# Side-chain choices for a nanobody against an MmcQ/YjbR family protein

The starting design is a nanobody (VHH) modelled with all three CDR loops against an MmcQ/YjbR family DNA-binding protein from Ornithobacterium rhinotracheale.

Starting nanobody: QVQLVETGGGLVQPGGSLRLSCTASGFTFDEYAMRWVRQAPGKGLEWLSGIMGMNNAATYADSVKGRFTISRDNAKNTLYLQMNSLQPDDTAVYFCAAILIEDVVDMSDLGGVKYWGQGTQVTVSS

Target: MHIDQVRDLCLKLPFAEESMPFGENFLVFKIGGKMFALLFLTPGRRWINLKAEPSDVLKLKEEFATVMPAYHMNKKHWISVNFEEISPRDLADWVQQSYDLVKAKLPLKIRKNLI

Predicted complex (target, then binder):
């Protein structure tokens, strides 16, 4: 997928918000104020960071050459994925799974406002 | 036990330079966004700079951009602030602060800090 398609993939999720808390080289996607994706905007860096269960982090890194230990983030709970070298279906599934993981752990008070 | 310890403050003449250090212990340093914040006499807290897990992801307040440089050495669990072209209105207590990178709302938002240092005094005076 191209970077514009990856951005749209994240933004189409319900109540997803984008921001640049780390400056112009990164685009952050949040649900309920919590990050579920970090998109690298630097030319030549075609990565997105996504949250996963620790067991899935290990499996994905073993199964996919394009999945690496997360840059900038907790390597137990996050992966870096080359979004130009993975199938659009797998990337969409992993984006959805990251979003679902983060949303499920939001305080109930916050989750009720995201119906 | 978590600690953030600032060092390198002191007295400097206008136009001078100082390098502050903040040594962290008790947490996995490279998972935290780090910040420098200062408090001038009789003033509130002012965010100066923030950095993600690596040196290529830094942001600065307009008041210090071009004069101050934030960096980190993850092998030493240490955050740095290089301060150049110091002026008397840079006189303040300087704090380092930490928050999990995944918890950052805005690097300039001081409401989300998980750990604070004790601070180090910087005095710029003739």
């Amino acid at each position: 997928m191209h970077i514009d398609q990856v951005r749209d993939l994240c933004l189409k999720l319900p109540f997803a918000e984008e921001s640049m808390p780390f400056g112009e080289n990164f685009l952050v996607f949040k649900i309920g104020g919590k990050m579920f994706a970090l998109l690298f905007l630097t030319p030549g860096r075609r990565w997105i960071n996504l949250k996963a269960e620790p067991s899935d982090v290990l499996k994905l890194k073993e199964e996919f050459a394009t999945v690496m230990p997360a840059y900038h983030m907790n390597k137990k709970h996050w992966i870096s994925v080359n979004f130009e070298e993975i199938s659009p279906r797998d990337l969409a599934d992993w984006v959805q799974q990251s979003y679902d993981l983060v949303k499920a752990k939001l305080p109930l008070k916050i989750r009720k406002n995201l119906i | 036990q978590v600690q953030l310890v600032e060092t390198g403050g002191g007295l400097v003449q206008p136009g001078g330079s100082l390098r502050l250090s903040c040594t962290a212990s008790g947490f996995t340093f490279d998972e935290y966004a780090m910040r420098w914040v200062r408090q001038a006499p009789g003033k509130g807290l002012e965010w100066l700079s923030g950095i993600m897990g690596m040196n290529n992801a830094a942001t600065y307040a307009d008041s210090v951009k071009g004069r101050f440089t934030i960096s980190r050495d993850n092998a030493k669990n240490t955050l740095y602030l290089q301060m150049n072209s110091l002026q008397p209105d840079d006189t303040a207590v300087y704090f380092c602060a930490a928050i999990l990178i995944e918890d950052v709302v805005d690097m300039s938002d001081l409401g989300g800090v998980k750990y604070w240092g004790q601070g180090t005094q910087v005095t710029v005076s003739s």

Numbering is sequential along each chain, not by an antibody scheme. The binder's M52, T59, I101, V104 and M107 gather around target F22, while its E102 and D103 form salt bridges with target K51 and K34. All structures and binding effects here are model predictions, and experiments might show otherwise.

Each variant is built on, and compared with, the best design so far, called the baseline.

## D30T+V104W

Binder D30 in CDR1 grazes target H72 and K75, while V104 in CDR3 rests on F22 and makes a backbone hydrogen bond to K30. What do threonine and tryptophan do here?

They are predicted to impair binding, and the baseline stays. No reliable pose emerges. Tryptophan may be too bulky beside F22, but D30T could also contribute.

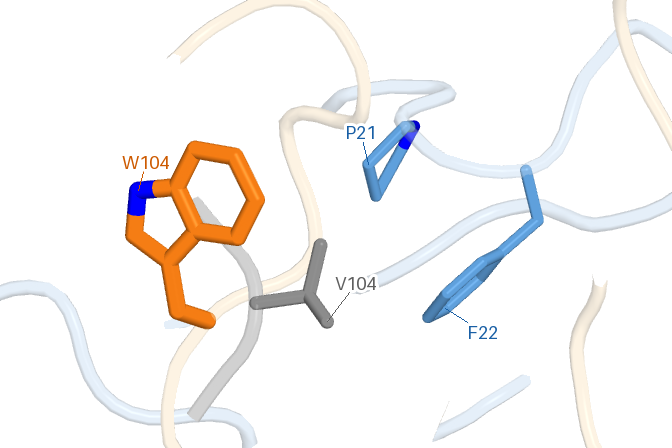
V104W overlaid on the baseline pose near target P21 and F22, with the old side chain gray, the new one orange and target residues blue. Here and below, any dashes link polar atoms that lie close in one sampled model; some don't hold up in repeat predictions, and the text doesn't count them.

## M52Q+V104Y

Binder M52 in CDR2 lies against target F22 and F26, and V104 also meets F22. How do glutamine and tyrosine fare?

The pair is a predicted loss, and the binder cannot be placed with confidence. Added polarity at 52 or bulk at 104 may disturb the nonpolar cluster.

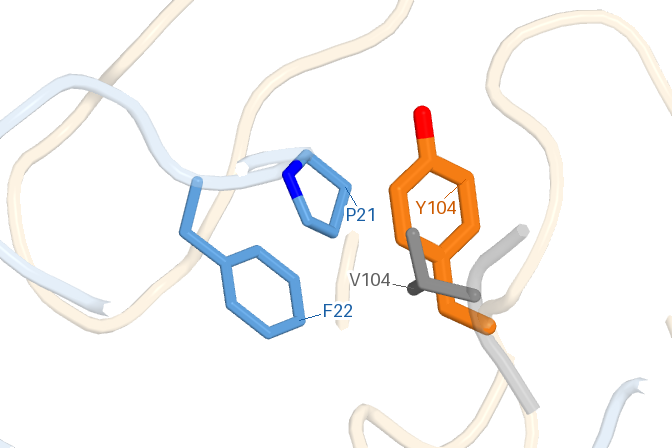
V104Y beside target P21 and F22.

## G53S+A57Y

In CDR2, G53 brushes target H72 and A57 contacts F26. What happens when both grow?

Binding is predicted to improve, and this becomes the baseline. The pose shifts: Y57 lies against target F22 and G23, while S53 still only brushes H72. Binder E31 gains contacts with Y71 and H72, though E102 loses its hydrogen bond to W78. Packing by the new ring plausibly helps, but neither substitution is tested alone.

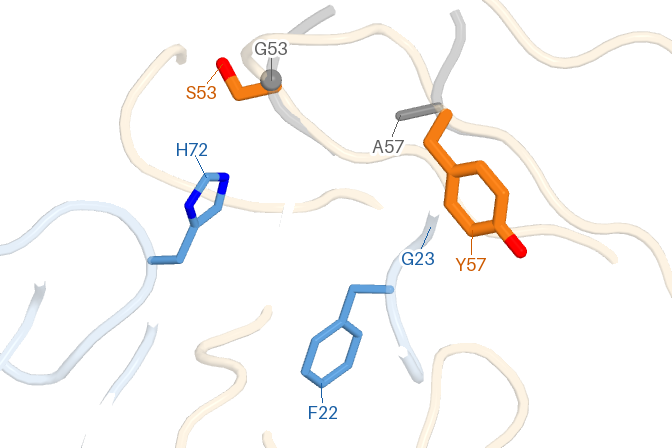
G53S+A57Y near target F22, G23 and H72, with the old binder overlaid on the new pose.

## M52I+Y57F

Binder M52 now touches target F22, F26 and H72, and Y57 touches F22 and G23. What follows from branching one side chain and removing the other's hydroxyl?

The result is a predicted gain, and both substitutions carry forward. I52 contacts only F22, and F57 keeps the tyrosine's partners. Binder D30 gains a hydrogen bond to target H72 and a salt bridge with K75. A snugger nonpolar fit at F22 may help seat CDR1.

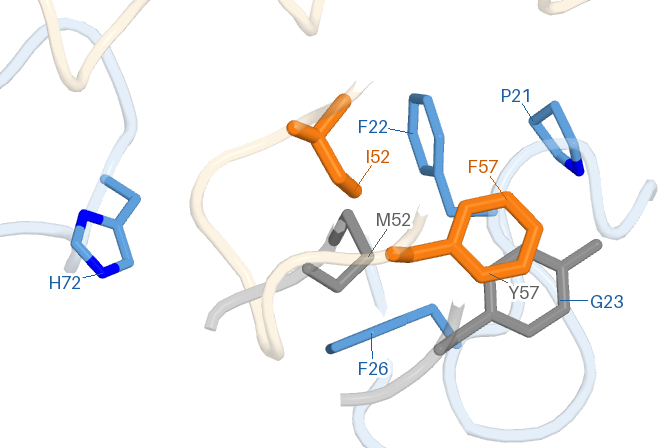
M52I+Y57F with target P21, F22, G23, F26 and H72.

## F57N

Binder F57 covers target F22 and G23. What does a small amide do in its place?

It brings a large predicted loss. N57 scarcely reaches F22, and the binder's E31 and E102 lose their salt bridges. The ring probably both buries nonpolar surface and steadies the wider interface.

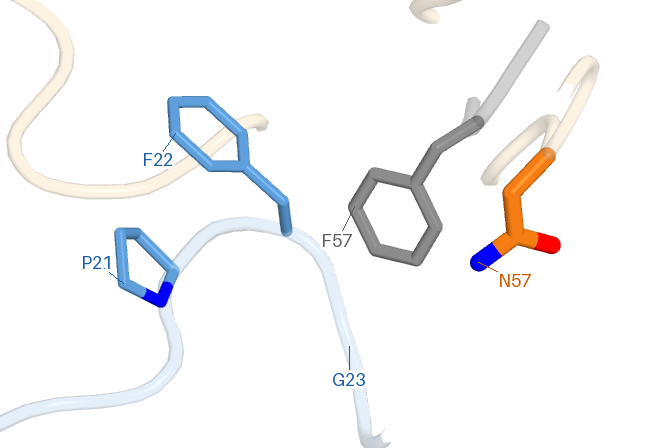
F57N near target P21, F22 and G23.

## S53W

Binder S53 sits against target H72. How does tryptophan compare?

It is far inferior by the score. W53 reaches target F22, F26, L38 and H72, but binder D30 and E31 both lose their salt bridges with K75. Its bulk seems to win local contact at CDR1's expense.

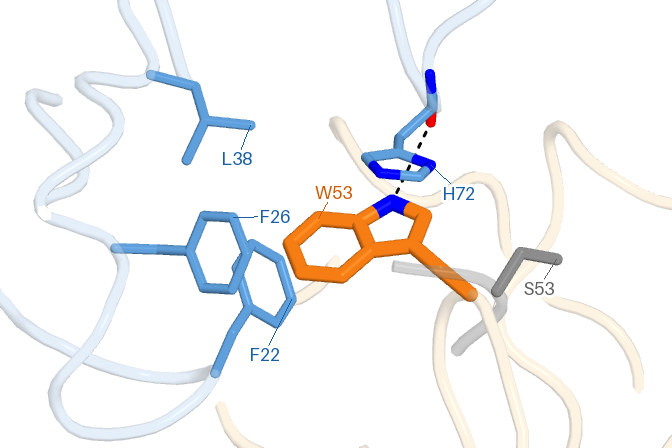
S53W among target F22, F26, L38 and H72.

## D30E+S53H

Binder D30 hydrogen-bonds to target H72 and pairs with K75, while S53 also touches H72. What if both are enlarged?

The variant is much less likely to bind, by the model. H53 hydrogen-bonds to H72, but E30 only skims it, and neither E30 nor E31 pairs with K75. Either substitution could be displacing CDR1.

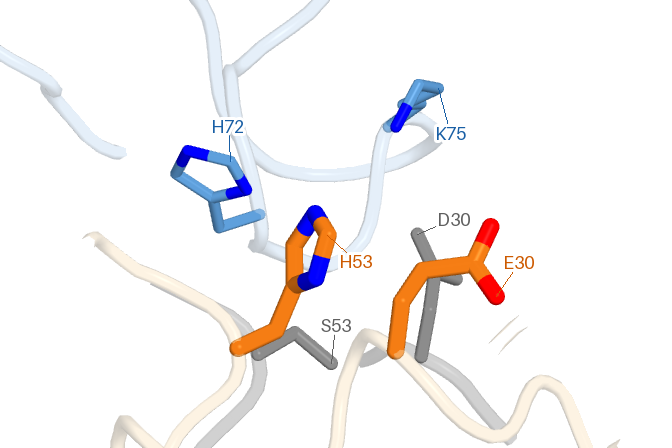
D30E+S53H with target H72 and K75.

## E31D+S53N

Binder E31 lies along target M73 and N74 and bonds to K75's backbone and charged tip, while S53 meets H72. What do aspartate and asparagine change?

Together they are predicted to be deleterious. N53 still meets H72 and D31 bonds to N74's backbone, but both salt bridges to K75 disappear. Aspartate may be too short for glutamate's role.

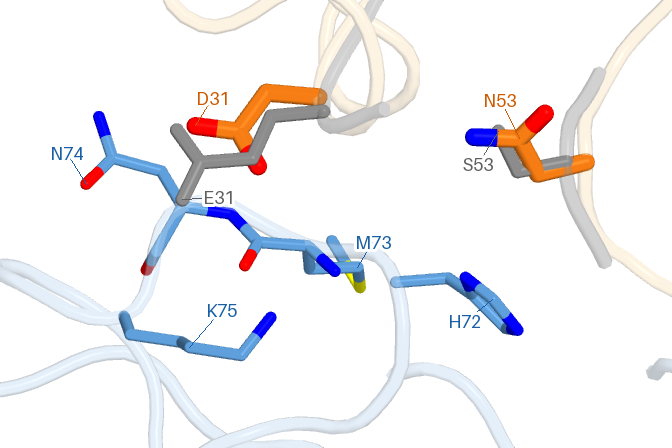
E31D+S53N beside target H72, M73, N74 and K75.

## E31R+I52L

Binder E31 pairs with target K75, and I52 contacts F22. What comes of reversing the charge and moving the branch?

Predicted binding is impaired. R31 turns to target P69, Y71 and H72, and L52 leaves F22 for F26 and H72. Both K75 salt bridges go, suggesting a charge mismatch, though leucine may share responsibility.

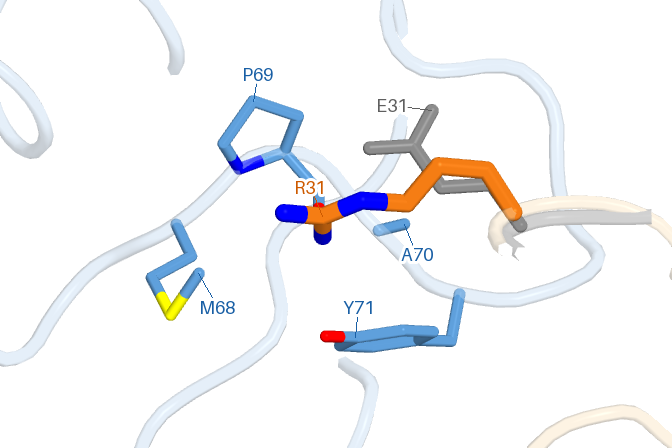
E31R near target M68, P69, A70 and Y71, with the old binder overlaid on the new pose.

## I101V

In CDR3, I101 leans on target F22. What is the effect of one carbon fewer?

Valine is superior by the score and joins the baseline. It still touches F22, so the contacts do not explain the difference.

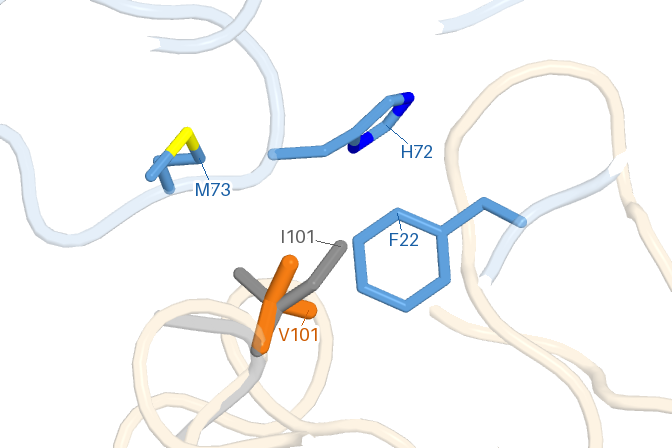
I101V with target F22, H72 and M73.

## E102M

Binder E102 pairs with target K51 and both touches and hydrogen-bonds to W78. How does uncharged methionine fare?

It gives a predicted loss. M102 stays against W78 without either polar bond, and binder E31 lets go of K75. This site appears to reward a carboxylate beyond simple packing.

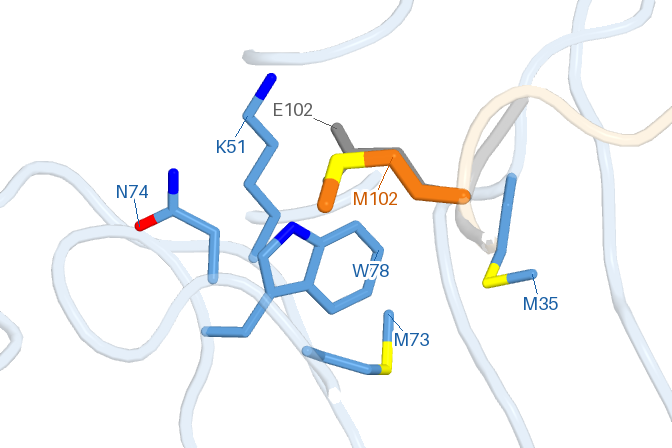
E102M among target M35, K51, M73, N74 and W78.

## E31W+N55I

Binder E31 engages target M73, N74 and K75, while N55 in CDR2 touches F26. What do two hydrophobic replacements bring?

They make binding less likely, by the model. W31 keeps M73 and N74, and I55 touches N25 and F26, but the salt bridges to target K75 and K51 vanish. Lost charge pairing may outweigh the added packing.

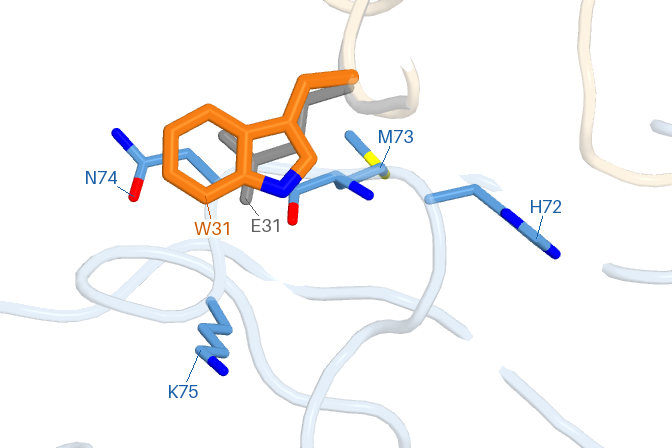
E31W beside target H72, M73, N74 and K75.

## D103E

Binder D103 forms a salt bridge with target K34. Does the acid's length matter?

The longer acid is predicted to impair binding. E103 retains K34, but neighboring E102 loses target K51, perhaps because the loop adjusts to the extra carbon.

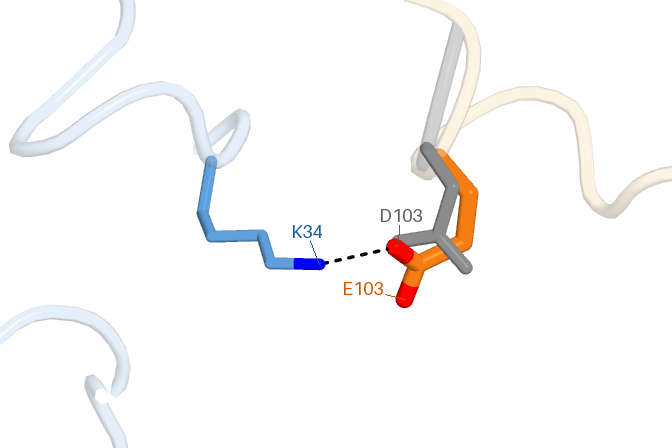
D103E with target K34.

## M54L

In CDR2, M54 lies against target F26, L38 and H72. How does leucine compare?

It is predicted to be about neutral, and the baseline keeps methionine. L54 trades target L38 for F40, suggesting that this patch accepts either medium-sized nonpolar side chain.

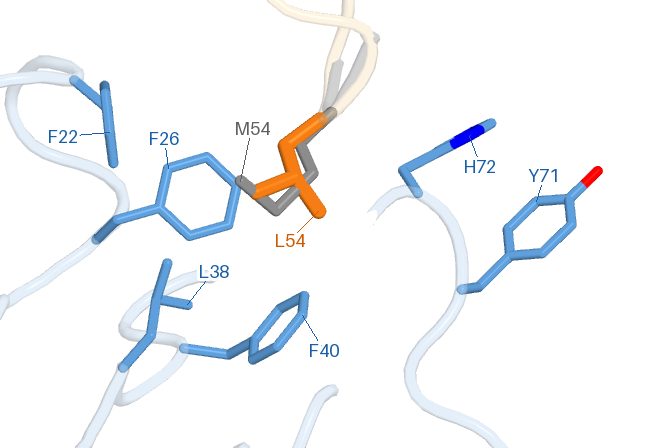
M54L among target F22, F26, L38, F40, Y71 and H72.

## S53D+V104D

Binder S53 touches target H72, and V104 meets F22 and, through a backbone hydrogen bond, K30. What happens with an acid at each position?

The predicted loss is large, with no dependable pose. Burying a charge against F22 is a plausible cost, though S53D may matter too.

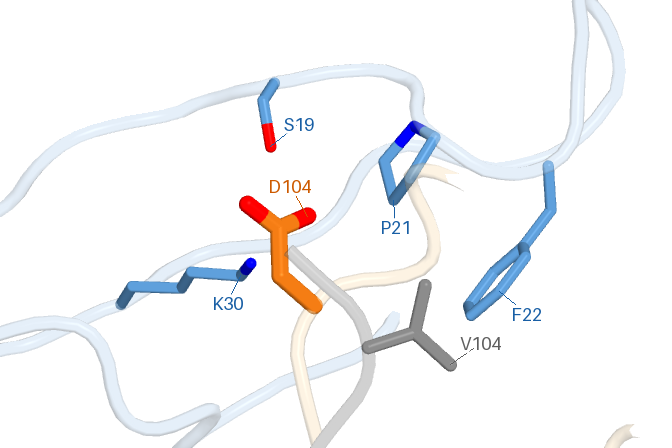
V104D overlaid on the baseline pose near target S19, P21, F22 and K30.

## V101M

Binder V101 contacts target F22. What does a longer, flexible side chain do?

Methionine is inferior by the score. It keeps F22, but binder D30 loses its hydrogen bond to H72. Since valine also outranks isoleucine, space here may be limited.

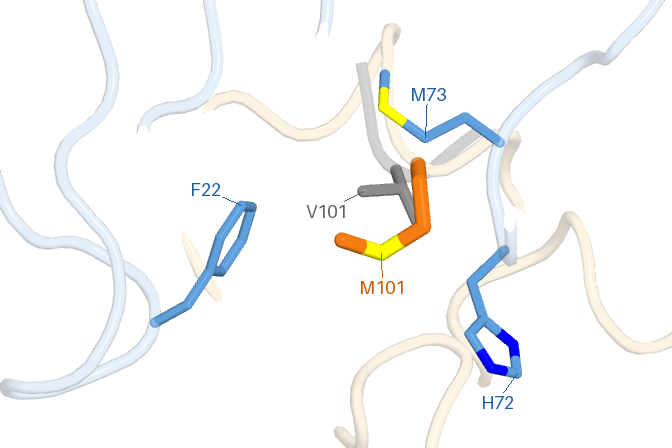
V101M with target F22, H72 and M73.

## I52T+F57Y

Binder I52 and F57 both rest on target F22, with F57 also on G23. What if each position carries a hydroxyl?

The pair is predicted to be strongly deleterious, and its placement is uncertain. An earlier baseline accommodates Y57, so the smaller, more polar T52 is the likelier cause, although it is not tested alone.

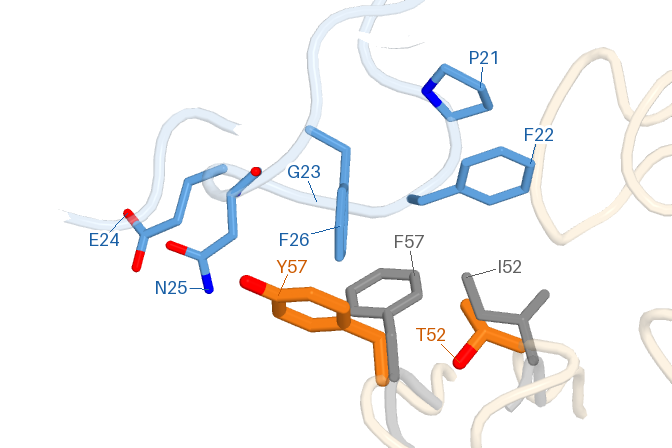
I52T+F57Y overlaid on the baseline pose beside target P21 through F26.

## M54F+V101L

Binder M54 touches target F26, L38 and H72, and V101 touches F22. How do larger nonpolar residues fare?

They produce a predicted loss. F54 adds target F40 and M73, and L101 keeps F22, but binder D30 loses its H72 hydrogen bond and N55 leaves F26. Crowding at either position could be responsible.

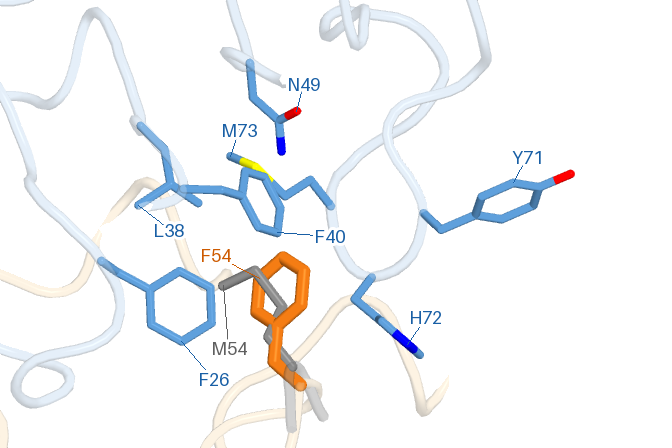
M54F among target F26, L38, F40, N49, Y71, H72 and M73.

## What this target wants from a binder

The best design carries M52I+G53S+A57F+I101V relative to the start. It is far superior to the start by the score, and its interface is predicted with moderate confidence.

Final nanobody: QVQLVETGGGLVQPGGSLRLSCTASGFTFDEYAMRWVRQAPGKGLEWLSGIISMNNFATYADSVKGRFTISRDNAKNTLYLQMNSLQPDDTAVYFCAAILVEDVVDMSDLGGVKYWGQGTQVTVSS

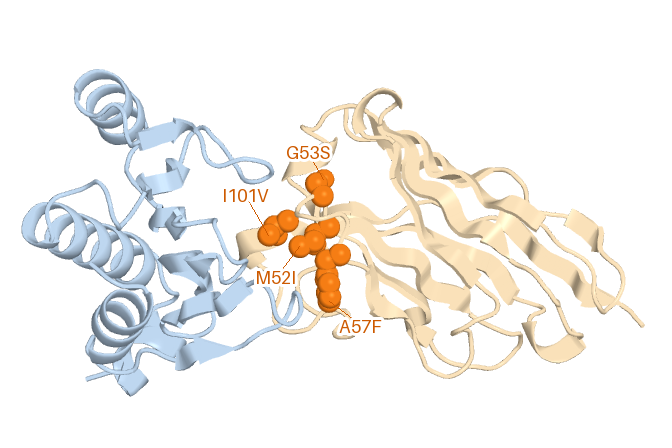
The final complex, with the target pale blue, the binder pale orange and side chains that differ from the start as orange spheres.

The predictions favor a nonpolar cluster around target F22: an aromatic ring at binder position 57, compact branched residues at 52, 101 and 104, and M107 alongside. Single substitutions support the choices at 57 and 101, whereas the evidence at 52 and 104 comes from pairs, and M107 is never varied. Nearby, they favor a small serine at 53 against target H72, and methionine or leucine at 54 against F26.

Around this cluster, the predictions favor acids of suitable length facing the target's lysines: D30 and E31 for K75, E102 for K51, and D103 for K34. They disfavor bulk at 53, longer chains at 101, a small polar residue at 57 and, less certainly, polar residues at 52 or large or charged ones at 104. Extra contacts are a poor predicted trade when they cost the salt bridges.